Side-chain changes in a minibinder against a putative O-methyltransferase

The binder covers a helical surface on a putative O-methyltransferase from Actinomycetes, where leucine, isoleucine, valine and alanine side chains lie among arginines and glutamates. It is an 88-residue minibinder that meets this surface with its β-strands. All structures and effects on binding described here are a model's computed estimates, and none has been measured.

The target sequence, which may be one domain of the protein, is: MPRVESGVAARDRLRADSRLRPPRHASRLSVPTDPSHQSARRCPIATVAGSGNSTAQALQFAESYVTEDLVLRTARALAHEVGVDAVTPGAGAALRLLAAAGNARAVVEIGTGTGVSGVWLLRGMRPDGVLTTIDVEVEHQRIARRLFQEAGFASGRTRIITGRALDVLPRLADGAYDLVFVDAEATGFAACVDAALRLLRPGGVLALNGALAGGRIGDPAARDVETVTVRETIKAIRESEHWVPALLPVGHGLLAAVKG

The starting binder is: MLSKEQAKEILEKALPDLEFERDSDISNGVYLFVFKMSDDQDPNTIPDEIKKGDYVFVFFVFRRDDDDDDDKPKYIVLILVRPRRRRR

Backbone model:
Amino acid sequence: MPRVESGVAARDRLRADSRLRPPRHASRLSVPTDPSHQSARRCPIATVAGSGNSTAQALQFAESYVTEDLVLRTARALAHEVGVDAVTPGAGAALRLLAAAGNARAVVEIGTGTGVSGVWLLRGMRPDGVLTTIDVEVEHQRIARRLFQEAGFASGRTRIITGRALDVLPRLADGAYDLVFVDAEATGFAACVDAALRLLRPGGVLALNGALAGGRIGDPAARDVETVTVRETIKAIRESEHWVPALLPVGHGLLAAVKG
Amino acid sequence: MLSKEQAKEILEKALPDLEFERDSDISNGVYLFVFKMSDDQDPNTIPDEIKKGDYVFVFFVFRRDDDDDDDKPKYIVLILVRPRRRRR
């Protein structure tokens, strides 16, 4: 039952509910074996002859170029324990860069997780900026809230909203945001991109995680719903006059698009 | 410096109804523990954190679904162990 009709500022409702015990949907702490995430890497160099070995090594070097500190390593370890696929360090560093380059004050994140990408985003944002972060899993958000505190961010720097993204996003103000980060299931990409176009100011940035569909984006035999949806989404962004896009080969693919 | 073995002993003594599952090192002197709650323990009795000596133990309680036919939800506790912030 969606909460979008409440009309009350999401920050106020979330603060009132922050002391509640985790909901009943917590599952076992095991690493999910999502094939799309395991296959997000490019074709293994060892099984394909040619210059691909040096390319894979260079991309691995780039992934570790900005090292993660204790807070990020902790958030990542907790993500692993609760079955959340966090952005890779290279994608996290790219998010920080995008926030910094845009002097971002107002950022929306779809997919809080345990706080990995949120910490990266906050570290690139202006010190007076606010990260709005949305997830259905209140238990994961309790972890993220603590890790934001551990990273040195006061509670006023974050607005943590529990809810389905497509119920929450319509209540956020048009044109008010500098950056929208989408880290949701691929089936929601088109709706999240439409919401981002509404939410972003001109010159704001959309960042879309997983834009290479676990590495299957270029395989013509891959016809699963996730891969097809990602292909359609990135094609629509490329063809749109609203976006100035680049597809960054970090992590599982990070599509960055400036709103024109 | 508190070793991972010493931290485990502290946790087992302080929370005797928790059953150890596994641990890992996040960094030197920083540990993550996973414990299973007993069937009769109320998850609301787990604190958000405990300070002990120079260390902080931060607790996160999660409900875990499994194939057990038990009517009661199953809970696990994730415990971050790290040094306290240095005093001035």

At the start, the binder's Ile26, Val30, Leu32, Val34, Leu78 and Leu80 lie along the target helix running from Leu70 to Val82. The binder's Val58, Phe60 and Phe62 meet a second helical stretch, from Glu139 to Glu150. Salt bridges join binder Arg22 to target Glu81, binder Glu49 to target Arg146, and binder Arg82 to target Glu150. Each mutant is made from and compared with the baseline, the best design up to that point.

With F62Y+R63Y, predicted binding improves relative to the starting design. Both positions are on the binder's fourth strand. Phe62 rests against the target's Val82, Glu139, His140 and Ile143, whereas Tyr62 keeps Val82 and Glu139 and adds a hydrogen bond to the backbone of target Glu81. Arg63 only grazes target Glu139, while Tyr63 bonds to it through the main chain. A tyrosine hydroxyl plausibly suits a site where a ring ends near a polar backbone, but the pose shifts and neither mutation is tested alone. Both are carried forward.

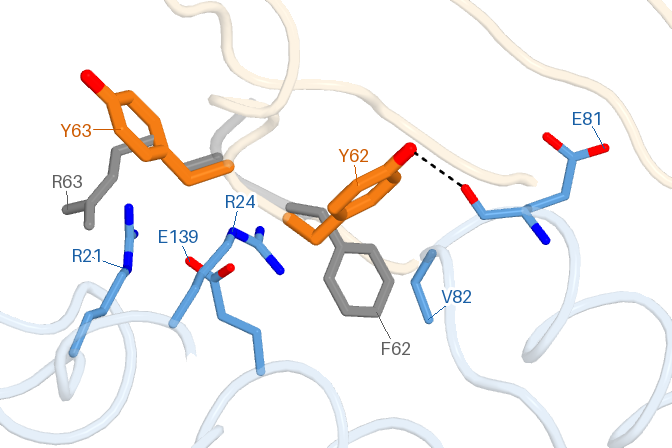
F62Y+R63Y near target Glu81, Val82 and Glu139, with old side chains in gray, new ones in orange and target residues in blue. Dashes in these pictures mark polar contacts in a single prediction; the description keeps to bonds found in a majority of the models.

Carrying L78K+R85N, the binder is predicted to attach far less firmly. In the baseline, binder Leu78 on the fifth strand contacts the target's own Leu78 and Glu81, and binder Arg85, in a loop, forms a salt bridge with target Glu150. The mutant has no reliable modelled pose. Placing a charge against a leucine and removing an ion pair could each be costly, and their effects cannot be separated. Neither mutation is kept.

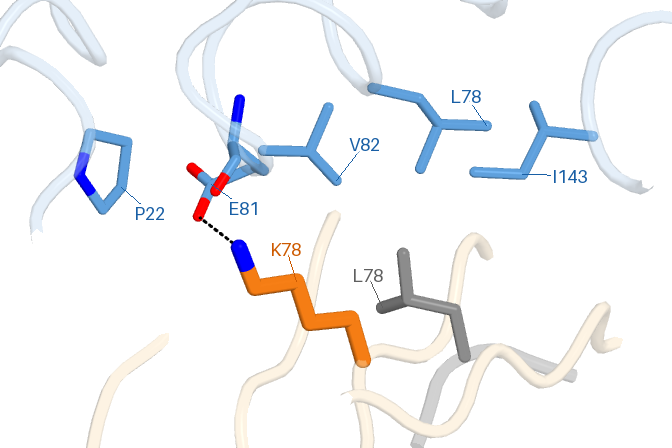
L78K with target Leu78, Glu81, Val82 and Ile143.

Under L78Y, modelled binding is worse. The tyrosine retains the contacts with target Leu78 and Glu81 and also reaches Val82, but the pose moves. Binder Ile26 comes away from target Thr74 and Ala77, binder Leu32 loses Ala77, and binder Glu49 approaches the like charge of target Glu150. New main-chain hydrogen bonds from binder Ile26 to target Arg73 and from binder Phe59 to target Arg146 evidently do not compensate. The larger ring may displace the sheet from its close fit, and leucine stays.

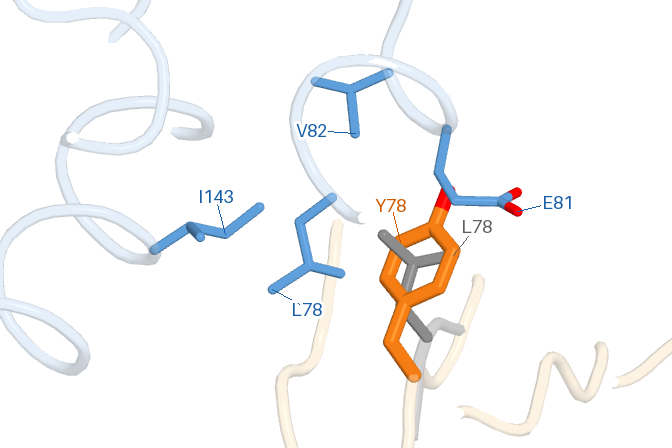
L78Y with target Leu78, Glu81, Val82 and Ile143.

In silico, the affinity of the I26F+F60Y mutant falls far below the baseline. Ile26, on the binder's first strand, lies against target Arg73, Thr74 and Ala77. Phe60, on the fourth, lies against target Leu78, Ile143 and Arg146. The model cannot place the mutant with confidence, so its contacts are unknown. The ring at 26 may be too bulky, or the hydroxyl at 60 may lack a partner in a largely nonpolar site. The pair is dropped.

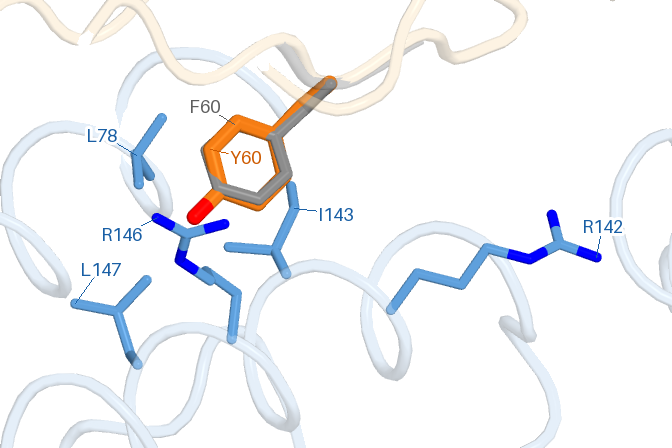
F60Y with target Leu78, Arg142, Ile143, Arg146 and Leu147.

For S27Q, the prediction is stronger binding than the baseline. Ser27, on the binder's first strand, forms a hydrogen bond with target Arg73. Gln27 preserves that bond and also contacts target Leu70, with some movement of the pose. The longer side chain probably helps by offering both a polar tip for the arginine and methylene groups for the leucine. S27Q joins the baseline.

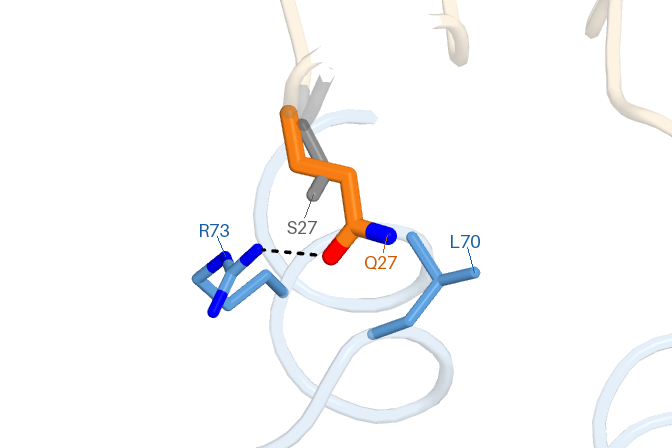
S27Q with target Leu70 and Arg73.

Carrying E49Q, the binder is expected to hold the target much less firmly. Glu49, on the third strand, forms a salt bridge with target Arg146, whereas the similarly sized but neutral Gln49 makes no lasting contact. As the pose shifts, binder Val58 loses Arg146 and binder Tyr62 loses its bond to the Glu81 backbone. The mutant gains main-chain bonds from binder Asp48 and Phe59 to Arg146 and a contact between binder Phe60 and target Leu147, and binder Arg82 moves clear of Arg146's like charge. The loss despite these gains suggests that the negative charge at 49 anchors the interface. Glu49 is retained.

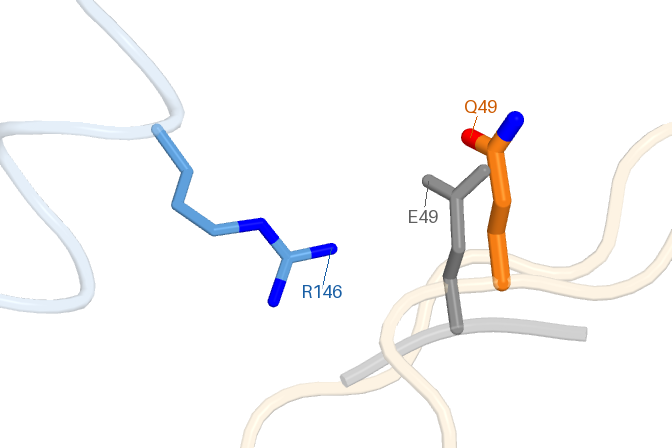
E49Q with target Arg146.

Under Y63W+Y75F, predicted binding is essentially unaffected. Binder Trp63 only brushes target Glu139, giving up the main-chain hydrogen bond made by Tyr63, and the pose shifts. Position 75, on the binder's fifth strand, has no persistent target contact as either tyrosine or phenylalanine. The bond at 63 may therefore contribute little, unless other changes offset its loss. The baseline stands.

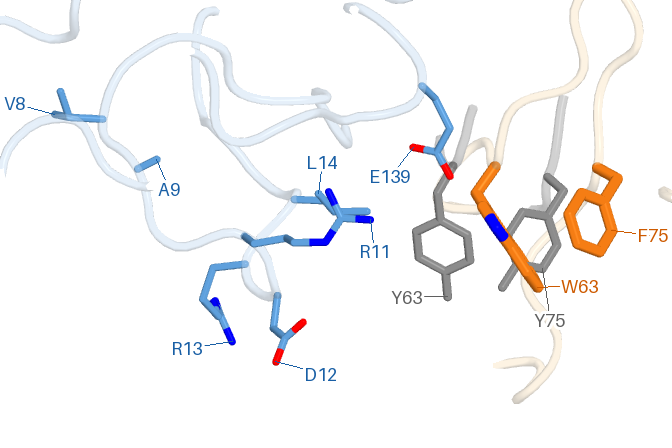
Y63W+Y75F with target Arg11, Asp12, Arg13, Leu14 and Glu139.

In silico, the Y63L+L80V mutant improves on the affinity of the baseline. Binder Leu63 makes the same main-chain bond to target Glu139 as Tyr63, so that bond needs no aromatic ring. On the fifth strand, Leu80 contacts target Thr74, while Val80 contacts both Thr74 and target Leu78. Binder Leu32 meanwhile trades target Leu78 for Glu81. Valine favors β-strands and may seat the sheet more closely, although the gain cannot be assigned to either mutation. Both are carried forward.

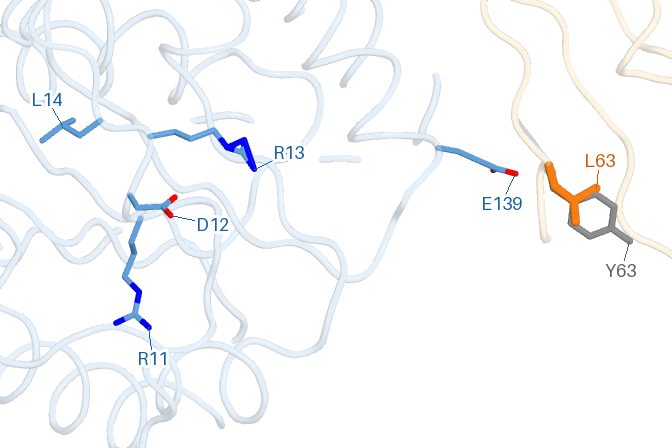
Y63L with target Arg11, Asp12, Arg13, Leu14 and Glu139.

With L32V, predicted binding weakens relative to the baseline. Leu32, on the binder's second strand, sits against target Ala77 and Glu81. Val32 makes only glancing contact with these residues and with target Leu78. Valine is one carbon shorter and probably cannot fill the space above the small alanine. The mutation is not kept.

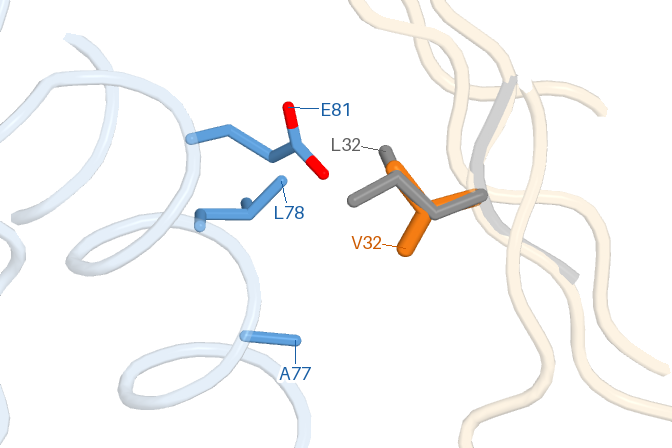
L32V with target Ala77, Leu78 and Glu81.

Carrying L32E, the binder is predicted to attach far more loosely. No dependable pose remains to compare with the leucine's contacts at target Ala77 and Glu81. A carboxylate here would probably be partly buried next to the like charge of Glu81, at a site that appears to favor a nonpolar side chain. Leu32 stays.

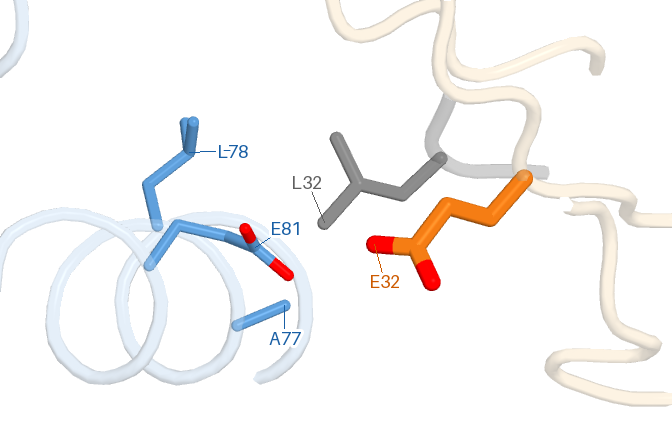
L32E with target Ala77, Leu78 and Glu81.

Under L32Y+V34K, modelled binding is much worse. Binder Tyr32 contacts and hydrogen-bonds to target Glu81 but lacks the leucine's contact with Ala77. Farther along the second strand, Lys34 forms a salt bridge with Glu81 in place of the nonpolar contact made by Val34. These new bonds look favorable, and the contacts alone do not explain so large a decline. Lost packing and the cost of stripping water from polar groups may contribute. Both mutations are discarded.

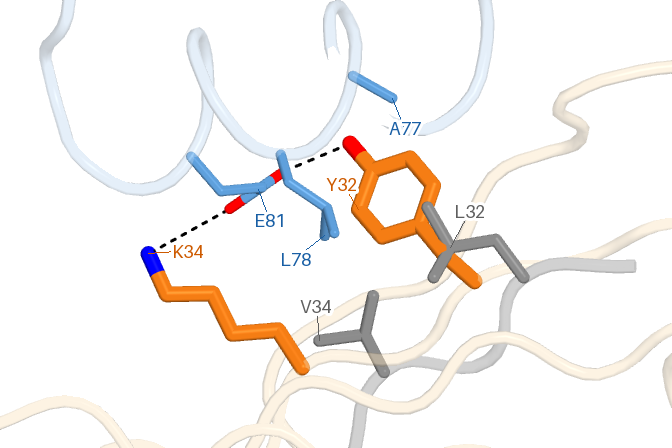
L32Y+V34K with target Ala77, Leu78 and Glu81.

In silico, the affinity of the E49R+R88N mutant drops sharply from the baseline. Binder Arg49 finds no stable contact to replace the salt bridge with target Arg146, and position 88, at the binder's C-terminus, has none before or after. In the shifted pose, binder Gln27 loses its bond to target Arg73, and binder Tyr62 loses both the Glu81 backbone and Glu139. Charge reversal at 49 is the likelier cause, in line with E49Q, though R88N is not tested alone. Neither is kept.

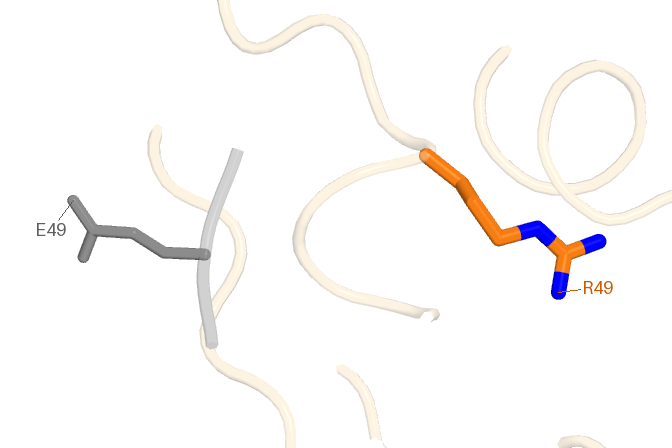
E49R, with no target residue close enough to be drawn.

For L78F+R84V, the prediction is much weaker binding than the baseline. Binder Leu78 contacts target Leu78 and Glu81, while Arg84, in a binder loop, has no regular partner on the target. The mutant yields no trustworthy pose. As with L78Y, an aromatic ring may be too large for the site, but a contribution from R84V cannot be excluded. The baseline is unchanged.

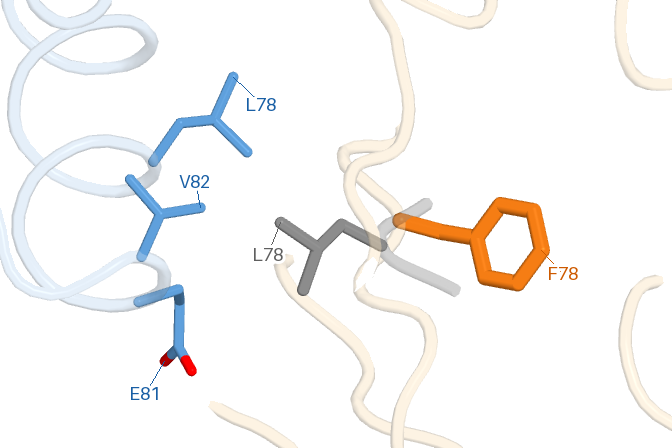
L78F with target Leu78, Glu81 and Val82.

Carrying E12I, the binder is expected to attach about as firmly as the baseline. Position 12 lies in the binder's first helix and makes no sustained target contact with either side chain, which probably explains the tolerance. Binder Leu32 regains target Leu78 without a clear benefit. The mutation is not carried forward.

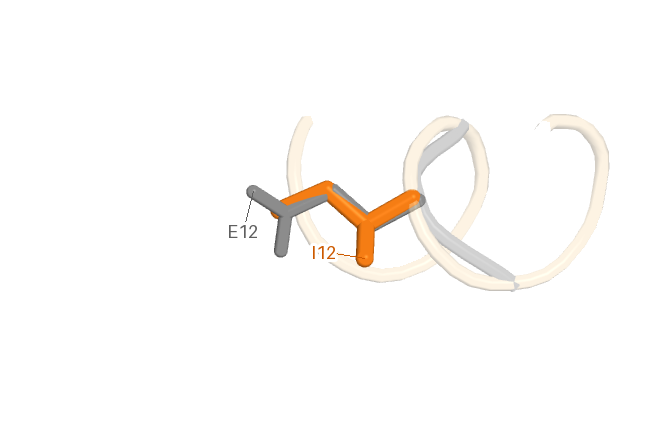
E12I, with no target residue close enough to be drawn.

Under L78F+R88N, predicted binding is far worse. The model gives no convincing pose to compare with binder Leu78's contacts at target Leu78 and Glu81. Since binder Arg88 has no steady hold on the target, and phenylalanine at 78 fares equally badly alongside R84V, the ring is the probable cause. Neither mutation is retained.

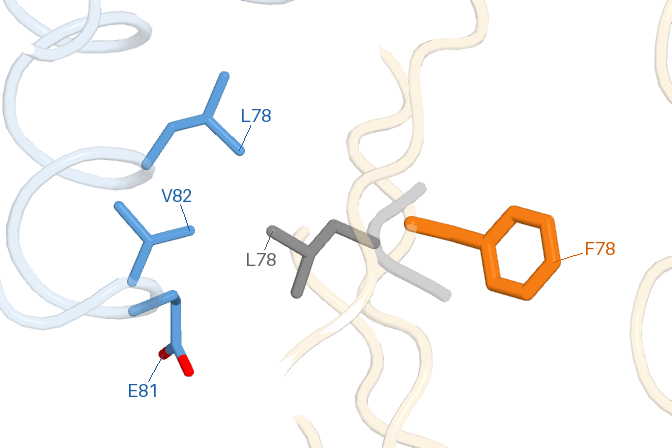
L78F with target Leu78, Glu81 and Val82.

The best design overall is the Y63L+L80V mutant, which differs from the start by S27Q+F62Y+R63L+L80V. Its predicted binding is far better than that of the starting design, and its interface is modelled with confidence.

Its sequence is: MLSKEQAKEILEKALPDLEFERDSDIQNGVYLFVFKMSDDQDPNTIPDEIKKGDYVFVFFVYLRDDDDDDDKPKYIVLIVVRPRRRRR

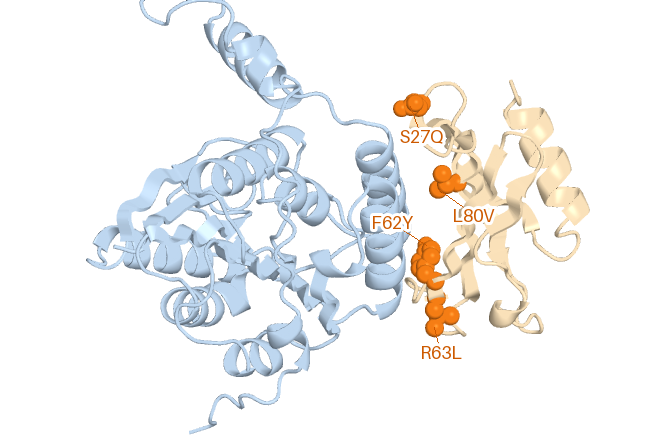
The final complex, with the target in pale blue, the binder in pale orange and side chains that differ from the start as orange spheres.

For this target, the predictions favor closely fitting aliphatic side chains along the helix bearing Thr74, Ala77, Leu78 and Glu81. Leucine is preferred at binder positions 32 and 78, supported in the best design by Ile26, Val30, Val34 and Val80. Binder Phe60 covers target Leu78, Ile143 and Arg146. Tyrosine at 62 and leucine at 63 also belong to the best design, though each arrived with another mutation.

Among polar positions, the predictions favor glutamate at binder position 49 for target Arg146, and glutamine at 27 to span target Leu70 and Arg73. The best design also keeps binder Arg22 paired with target Glu81, and binder Arg82 and Arg85 against target Glu150. The changes to avoid are removing the negative charge at 49, shortening or charging 32, and placing a ring at 78. Lysine at 78 and the pairs I26F+F60Y and L32Y+V34K are also disfavored, with the individual causes unresolved. Added hydrogen bonds and salt bridges bring no predicted benefit in these mutants when they come at the expense of the existing fit.